Designing a minibinder against a FecR domain-containing protein

A tryptophan, set in a helix beside a run of strands, was the landmark of this site on the FecR domain-containing protein of Parabacteroides sp. AD58. Every binding outcome here, like every structure, came from computation rather than measurement.

Target sequence: MKKGSTITCFIENNAVNRKVHLEGEAFFDVYKDAKRPFIVETKDIEVRVFGTAFTVKEDLTGETKVSLLRGSVAVEKDHLLKKIKPGEMAVYSPRRKNIETKKIDACFESVWAKDTLSIEKKTLVEVMKYLEKWYDIRIIVGQNISEDHAFTFTLTDEPIEEVMRLISRISPVQYHFNEDSILVINE

Starting binder, 89 residues: MRPFLRIRLLNGSVRFPFRDNGDRVRITVRRESPTSVLVTVERGDRVERYRLRNDDDSVLEYRSPDGFVFRIEYLRNGRHPHLYLRIYQ

Structure prediction before any mutation:
Amino acid sequence: MKKGSTITCFIENNAVNRKVHLEGEAFFDVYKDAKRPFIVETKDIEVRVFGTAFTVKEDLTGETKVSLLRGSVAVEKDHLLKKIKPGEMAVYSPRRKNIETKKIDACFESVWAKDTLSIEKKTLVEVMKYLEKWYDIRIIVGQNISEDHAFTFTLTDEPIEEVMRLISRISPVQYHFNEDSILVINE
Amino acid sequence: MRPFLRIRLLNGSVRFPFRDNGDRVRITVRRESPTSVLVTVERGDRVERYRLRNDDDSVLEYRSPDGFVFRIEYLRNGRHPHLYLRIYQ
Repeated sequence: MKKGSTITCFIENNAVNRKVHLEGEAFFDVYKDAKRPFIVETKDIEVRVFGTAFTVKEDLTGETKVSLLRGSVAVEKDHLLKKIKPGEMAVYSPRRKNIETKKIDACFESVWAKDTLSIEKKTLVEVMKYLEKWYDIRIIVGQNISEDHAFTFTLTDEPIEEVMRLISRISPVQYHFNEDSILVINE
Repeated sequence: MRPFLRIRLLNGSVRFPFRDNGDRVRITVRRESPTSVLVTVERGDRVERYRLRNDDDSVLEYRSPDGFVFRIEYLRNGRHPHLYLRIYQ
């Protein structure tokens, strides 16, 4: 391997395996191919897709969660098969040996996949949850924070400090990064 | 060309087994810490290890003789400061 160079993967003769093994948590964006599935294998389940944006998380409780953002997904374990739609999450429980489906916040779950973040009429606490996901950082919001303001804005390439300056002009909050590099928000 | 697969690894590891010019190859990307990723390339009996940190512009490439290219990018700052794995077709 060569550090610092740009690579292009050119698939001509099925040189790239359409199955991967995951331990932990990852987001996947798989280019559409209706004829050939892509498979994510975990300890407990397989996730089969044909051109899909989705997440897979092995939880600390032993459950495995699959969230579908775009496309279609089949989640399989032995004789169990569960298909889910965009805006849904499949949860495999090894204790119950079942797969259950629940709804998710598709707007929130799709934040990482977009080129822009659009915030419309959100409270400060809601905004901070979006910023955690957008910047992939930890944010602690103080207990005394006013929820009287509604925030509307759009982000593209702004660094988080610029966003915090914008927010501070609307809501009189103070912010800093602590010793663990966690963003702390107080009034 | 555009990537056929884009992965954002939040924790743990992703492993890619494949064949390249008749050899069994396995690339494993493991997140060791918030700022460090270990890439292991196994080809036959040979094992190579590369550590990426979230320094500026850290990139590793694997070019197969069969024409596939696996790219690992570790971007430090901006809106996506975490590891991105891109496989281009």

That tryptophan was the target's Trp112, and the starting binder's His80 rested against it. The binder's first strand formed backbone hydrogen bonds with the target's Glu25, Phe27, Asp29 and Tyr31, and its second with the target's His21 and Glu23. Every mutation below was in the binder, and each variant was compared with the baseline, the best design up to that point.

1. Phenylalanine 16 to tyrosine altered a second-strand ring that lay against the target's Val20. It would seem that the mutation left predicted affinity higher, and the variant became the baseline. The binder shifted, and Tyr16 touched the target's Asn17, Lys19 and Val20 while hydrogen bonding to the Asn17 backbone. The hydroxyl probably added a polar anchor without sacrificing the ring's packing.

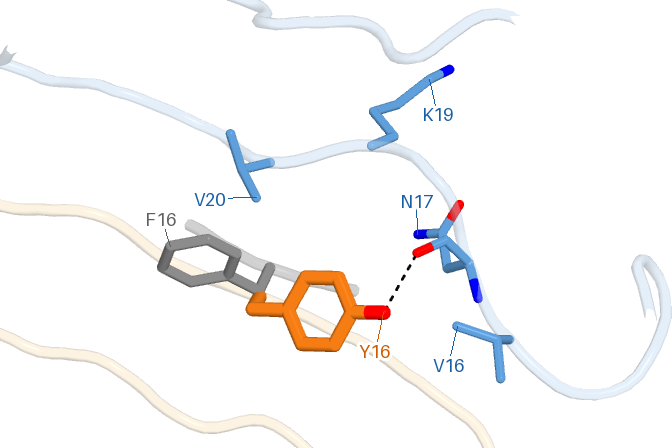
Phenylalanine 16 to tyrosine, with the old side chain gray, the new one orange, and target Val16, Asn17, Lys19 and Val20 blue. Only one of the repeated predictions is pictured each time, with dashes for its possible hydrogen bonds; only those that persist from model to model count as bonds in the text.

2. Glycine 78 to histidine changed a loop residue that grazed the target's Tyr135 and Asp157 through Ile160. In this model, the binder appeared no better or worse at binding, and the baseline stood. His78 leaned on the target's Asp157, apparently adding little.

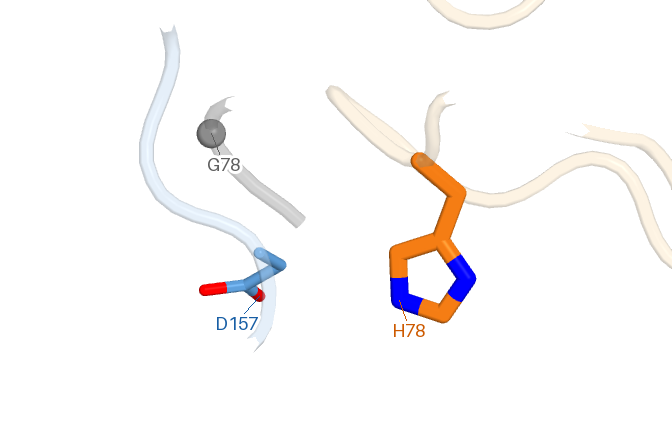
Glycine 78 to histidine near target Asp157, with the old binder laid onto the new pose.

3. Leucine 5 to tyrosine replaced a first-strand contact with the target's Phe38. Once it was made, the predicted grip was far looser than the baseline's. Tyr5 found no lasting partner, and as the binder moved, its Phe4 also lost the target's Phe38. The larger, more polar side chain may not have fitted this hydrophobic spot.

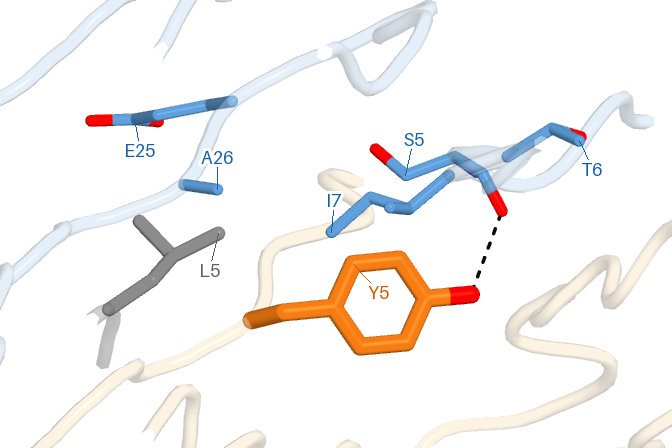
Leucine 5 to tyrosine with target Ser5, Thr6, Ile7, Glu25 and Ala26, the old binder overlaid on the new pose.

4. Tyrosine 16 to arginine exchanged the ring that touched the target's Asn17, Lys19 and Val20. It would seem that predicted affinity ended up far lower. Arg16 made no stable contact, and the binder settled differently, losing first-strand contacts with the target's Glu25, Phe27 and Phe38. A flexible, charged chain was probably a poor substitute for the ring.

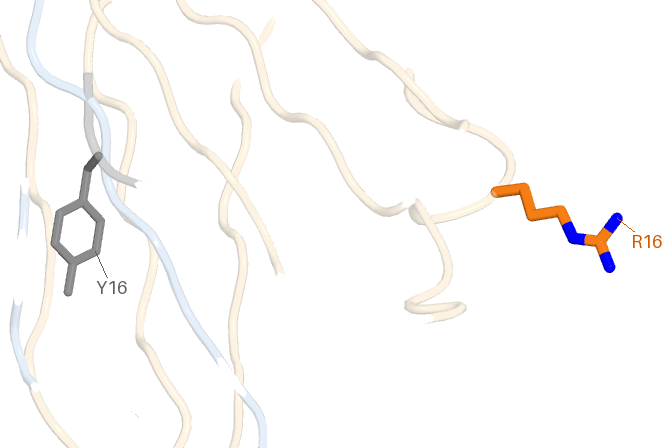
Tyrosine 16 to arginine, with the old binder overlaid on the new pose and no target residue close enough to draw.

5. Phenylalanine 18 to glutamate changed a second-strand residue with no consistent target contact. In this model, the binder appeared far worse at binding. It shifted, and Glu18 only brushed the target's Asn17. The contacts did not explain the loss, though the ring may have supported the binder's own fold.

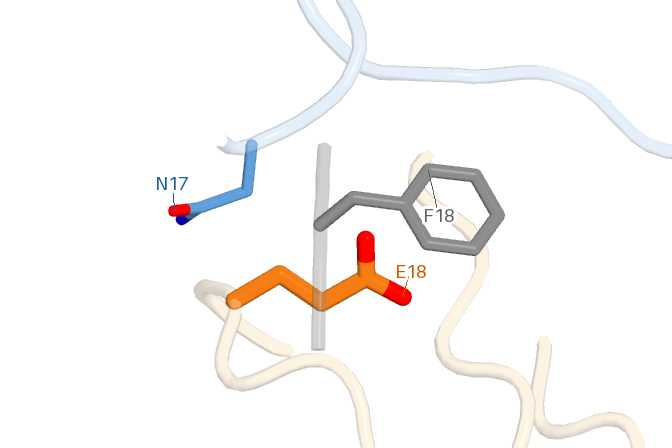
Phenylalanine 18 to glutamate beside target Asn17.

6. Isoleucine 7 to leucine, arginine 8 to tryptophan and valine 14 to tyrosine came together. Ile7 had touched the target's Phe28, and Val14 its Val20. Arg8 had contacted the target's Phe27, Ala113 and Lys114 and formed a salt bridge with Asp115. Once these were made, the modelled grip was far looser. Leu7 kept the target's Phe28, Trp8 met its Phe27 and Trp112 but lost the polar side-chain bonds, and Tyr14 paired with its Ile7. Added bulk may have displaced the binder, but no single mutation could be blamed.

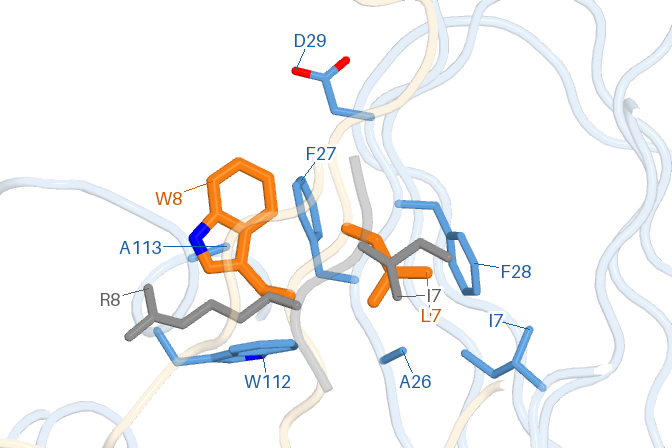
Arginine 8 to tryptophan and isoleucine 7 to leucine, with target Phe27, Phe28, Trp112 and Ala113 among the residues shown.

7. Phenylalanine 4 to proline was combined with aspartate 66 to asparagine and asparagine 77 to aspartate. Phe4 had touched the target's Arg18 and Phe38 and paired with its Tyr31 backbone. Asp66 had no regular partner, and Asn77 touched the target's Asp157. It would seem that the set lowered predicted affinity. In the shifted complex, Pro4 met the target's Thr8, Asn66 stayed free, and Asp77 left the target's Asp157. Proline's lack of an amide hydrogen for strand pairing was one possible cause, and charge repulsion at position 77 another.

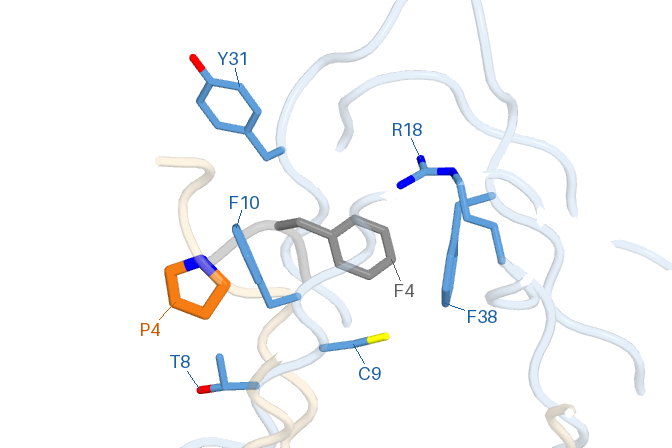
Phenylalanine 4 to proline, with target Thr8, Cys9, Phe10, Arg18, Tyr31 and Phe38.

8. Isoleucine 7 to valine shortened a side chain resting on the target's Phe28. In this model, the binder appeared to bind about as well, and the baseline was kept. Val7 still reached that ring despite a shift, suggesting that a smaller branched hydrophobe sufficed.

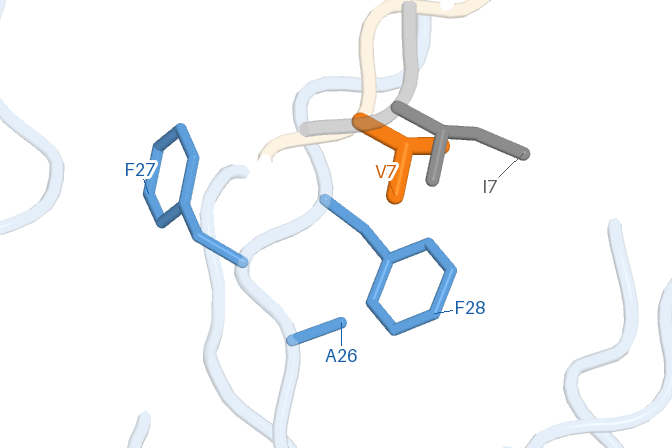
Isoleucine 7 to valine beside target Ala26, Phe27 and Phe28.

9. Phenylalanine 4 to tryptophan, tyrosine 16 to lysine and tyrosine 88 to asparagine were made together. Phe4 had touched the target's Arg18, Tyr31 and Phe38, and Tyr16 its Asn17, Lys19 and Val20, while Tyr88 had no lasting contact. Once these were in place, the predicted grip was far looser. The binder moved, although Trp4 kept the old contacts, Lys16 hydrogen bonded to the target's Asn17 and Lys19, and Asn88 stayed free. Losing the ring at 16 may have mattered, as in variant 4, but the effects were inseparable.

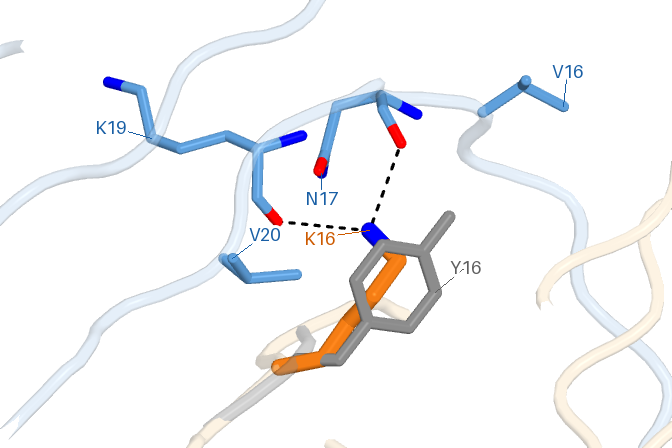
Tyrosine 16 to lysine, with target Val16, Asn17, Lys19 and Val20.

10. Asparagine 11 to glutamine lengthened a residue that bonded to the target's Glu25 backbone through both main chain and side chain. It would seem that this left predicted affinity lower. Gln11 touched the target's Gly24 and Glu25 but kept only the main-chain bond, and the binder's Arg8 lost its salt bridge with the target's Asp115. The longer amide was probably out of position, letting the binder slip.

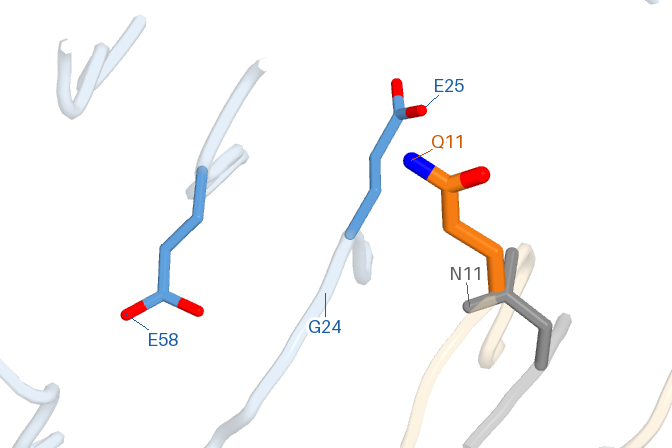
Asparagine 11 to glutamine, with target Gly24, Glu25 and Glu58.

11. Arginine 6 to glutamate reversed the charge of a residue that made a backbone hydrogen bond and a salt bridge with the target's Asp29. In this model, the binder appeared better at binding, and the variant became the baseline. Glu6 kept the backbone bond but sat near a like charge, so local contacts did not explain the gain. Changes elsewhere may have helped: the binder's Ile7 reached the target's Val20, and its Asp20 reached the target's Ile11 and Glu12.

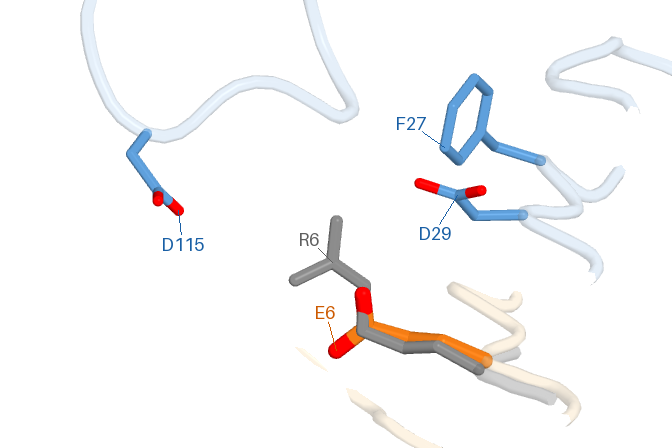
Arginine 6 to glutamate, with target Phe27, Asp29 and Asp115.

12. Arginine 8 to leucine, serine 13 to asparagine and glutamate 61 to tryptophan came as a set. Arg8 had bonded to the target's Phe27 and Ala113, Ser13 to its Glu23, and Glu61 to the backbone of its Ile7 and Cys9. Once these were made, the computed grip was far looser. Leu8 touched the target's Trp112 and Ala113, and Asn13 added a bond to its Glu23, but Trp61 lost contact as the binder moved. Broken pairing along the binder's sixth strand was a plausible cause, though not isolated.

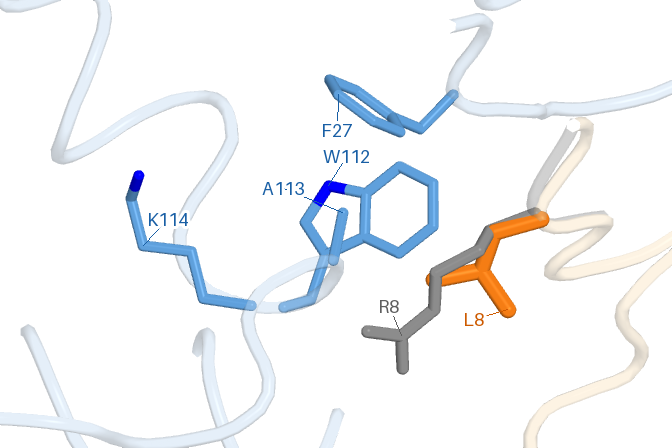
Arginine 8 to leucine, with target Phe27, Trp112, Ala113 and Lys114.

13. Asparagine 11 to arginine was joined by serine 36 to threonine and histidine 82 to arginine. Asn11 had bonded to the target's Glu25 backbone, Ser36 had no regular contact, and His82 grazed the target's Trp112. It would seem that the set raised predicted affinity, and all three were carried into the baseline. Arg11 kept the strand pairing and formed salt bridges with the target's Glu25 and Asp136, Arg82 formed one with its Asp157, and Thr36 stayed free. Positive charge probably suited this acidic patch, although no mutation could be credited alone.

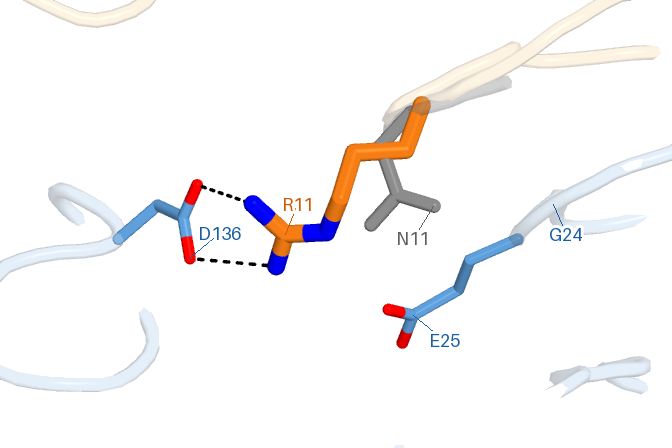
Asparagine 11 to arginine, with target Gly24, Glu25 and Asp136.

14. Serine 13 to arginine changed a residue paired with the target's Glu23 backbone. In this model, binding appeared essentially unchanged, and the baseline remained. Arg13 gained a salt bridge with that glutamate while the binder's Arg30 lost its own, so one may simply have replaced the other.

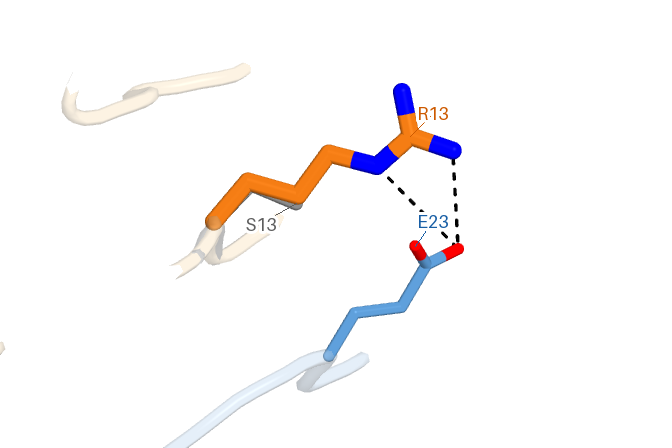
Serine 13 to arginine beside target Glu23.

15. Arginine 8 to methionine replaced a residue that touched the target's Phe27, Trp112 and Ala113 and formed a salt bridge with Asp115. Once it was made, the predicted grip was about as tight as before, and the baseline stood. Met8 lost the bridge but kept the backbone bond to the target's Phe27 and the packing against Trp112 and Ala113. The charge therefore looked dispensable, given a long, flexible chain.

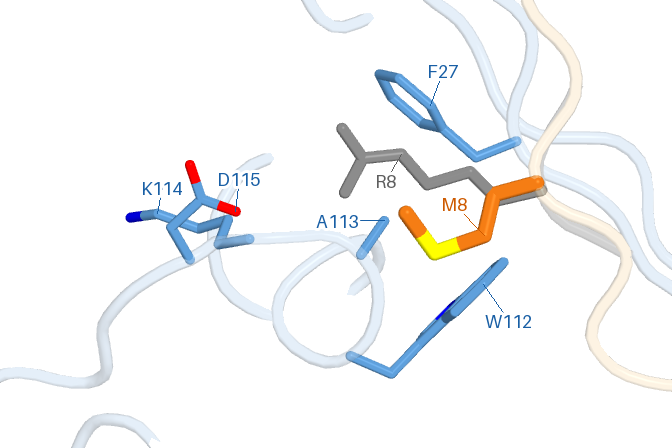
Arginine 8 to methionine, with target Phe27, Trp112, Ala113, Lys114 and Asp115.

16. Aspartate 57 to valine altered a loop residue whose backbone bonded to the target's Ser5. It would seem that predicted affinity fell a long way. Val57 made no lasting contact, and the binder rearranged, losing the pairing of its Leu10 with the target's Glu25. Aspartate may have supported a loop shape that a branched hydrophobe could not.

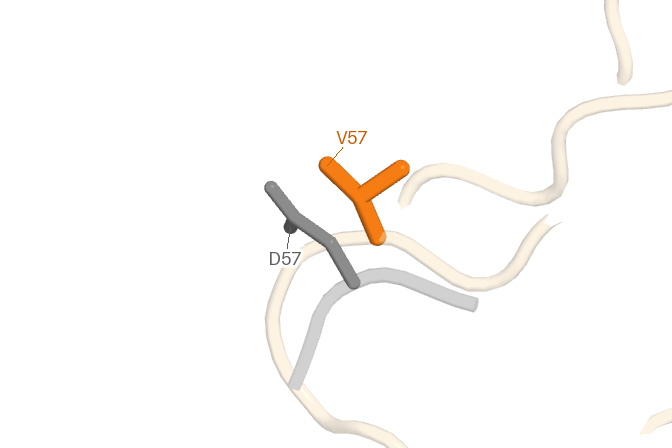
Aspartate 57 to valine, with the old binder overlaid on the new pose and no target residue near enough to draw.

17. Proline 17 to phenylalanine, aspartate 57 to glutamate and tyrosine 62 to histidine were made together. The old residues had contacted the target's Asn17, Ser5 and Cys9, respectively. In this model, the binder appeared far worse at binding. Phe17 paired with the target's Cys9 and Ile11, while Glu57 and His62 lost contact. The rearrangement resembled that of variant 16, hinting at position 57 without isolating it.

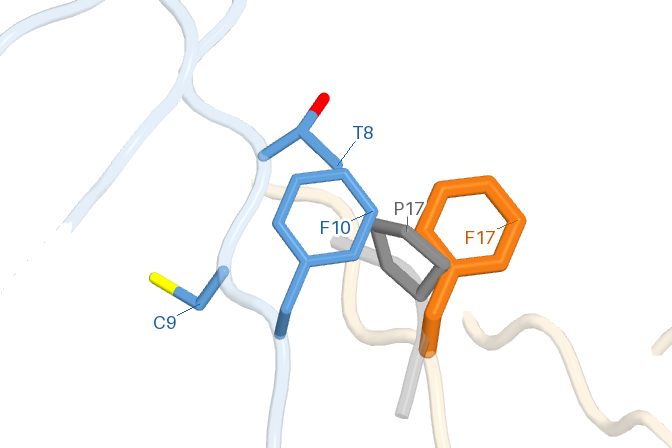
Proline 17 to phenylalanine with target Thr8, Cys9 and Phe10, the old binder overlaid on the new pose.

18. Tyrosine 16 to serine shrank a residue that touched the target's Val20 and bonded to its Asn17 backbone. Once it was made, the predicted grip was looser than the baseline's. Ser16 only skimmed the target's Lys19 and Val20, and the binder's Phe4 lost the target's Phe38. A hydroxyl without the ring's reach and surface was apparently insufficient.

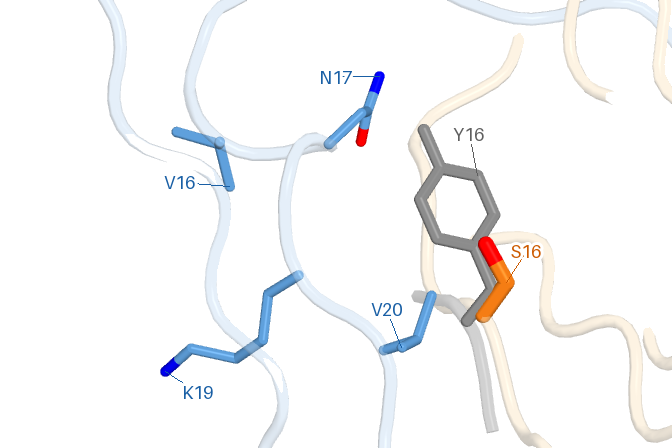
Tyrosine 16 to serine, with target Val16, Asn17, Lys19 and Val20.

The best design was variant 13, predicted to bind far better than the start, with a confidently modelled interface. It carried phenylalanine 16 to tyrosine, arginine 6 to glutamate, asparagine 11 to arginine, serine 36 to threonine and histidine 82 to arginine.

Final binder: MRPFLEIRLLRGSVRYPFRDNGDRVRITVRRESPTTVLVTVERGDRVERYRLRNDDDSVLEYRSPDGFVFRIEYLRNGRHPRLYLRIYQ

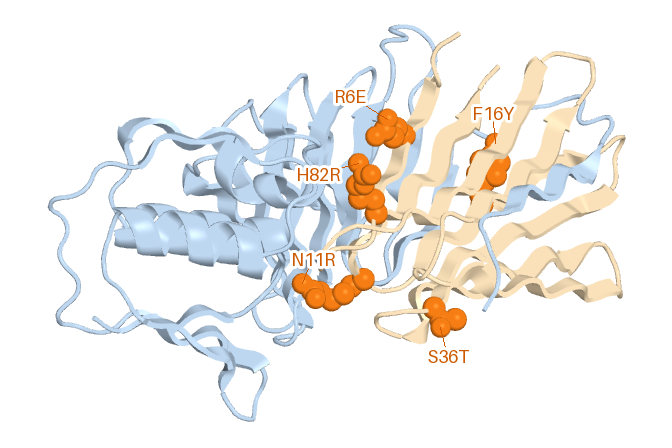
The whole final complex, with the target pale blue, the binder pale orange, and side chains that differ from the start as orange spheres.

Overall, the predictions favored a binder that paired backbone to backbone with the target: through its first two strands along the target's His21 to Tyr31, and through Asp57 and its sixth strand along the target's Ser5 to Ile11. They favored tyrosine at binder position 16 and the retention of Phe4 and Leu5 against the target's Phe38. Position 7 accepted isoleucine or valine against the target's Phe28, and position 8 accepted arginine or methionine beside its Trp112. Arginines at 11 and 82, tested only together, suited the target's Glu25, Asp136 and Asp157. Salt bridges were not always rewarded, however: glutamate beat arginine at 6, and arginine at 13 added nothing.

The predictions argued against removing the ring at binder position 16, and against tyrosine at 5, glutamine at 11, glutamate at 18 and valine at 57. Proline at 4 and tryptophan at 8 or 61 were also suspect, though seen only in combinations. Most poor variants moved the binder on the target, so the modelled preference was for side chains that left the strand pairing in place.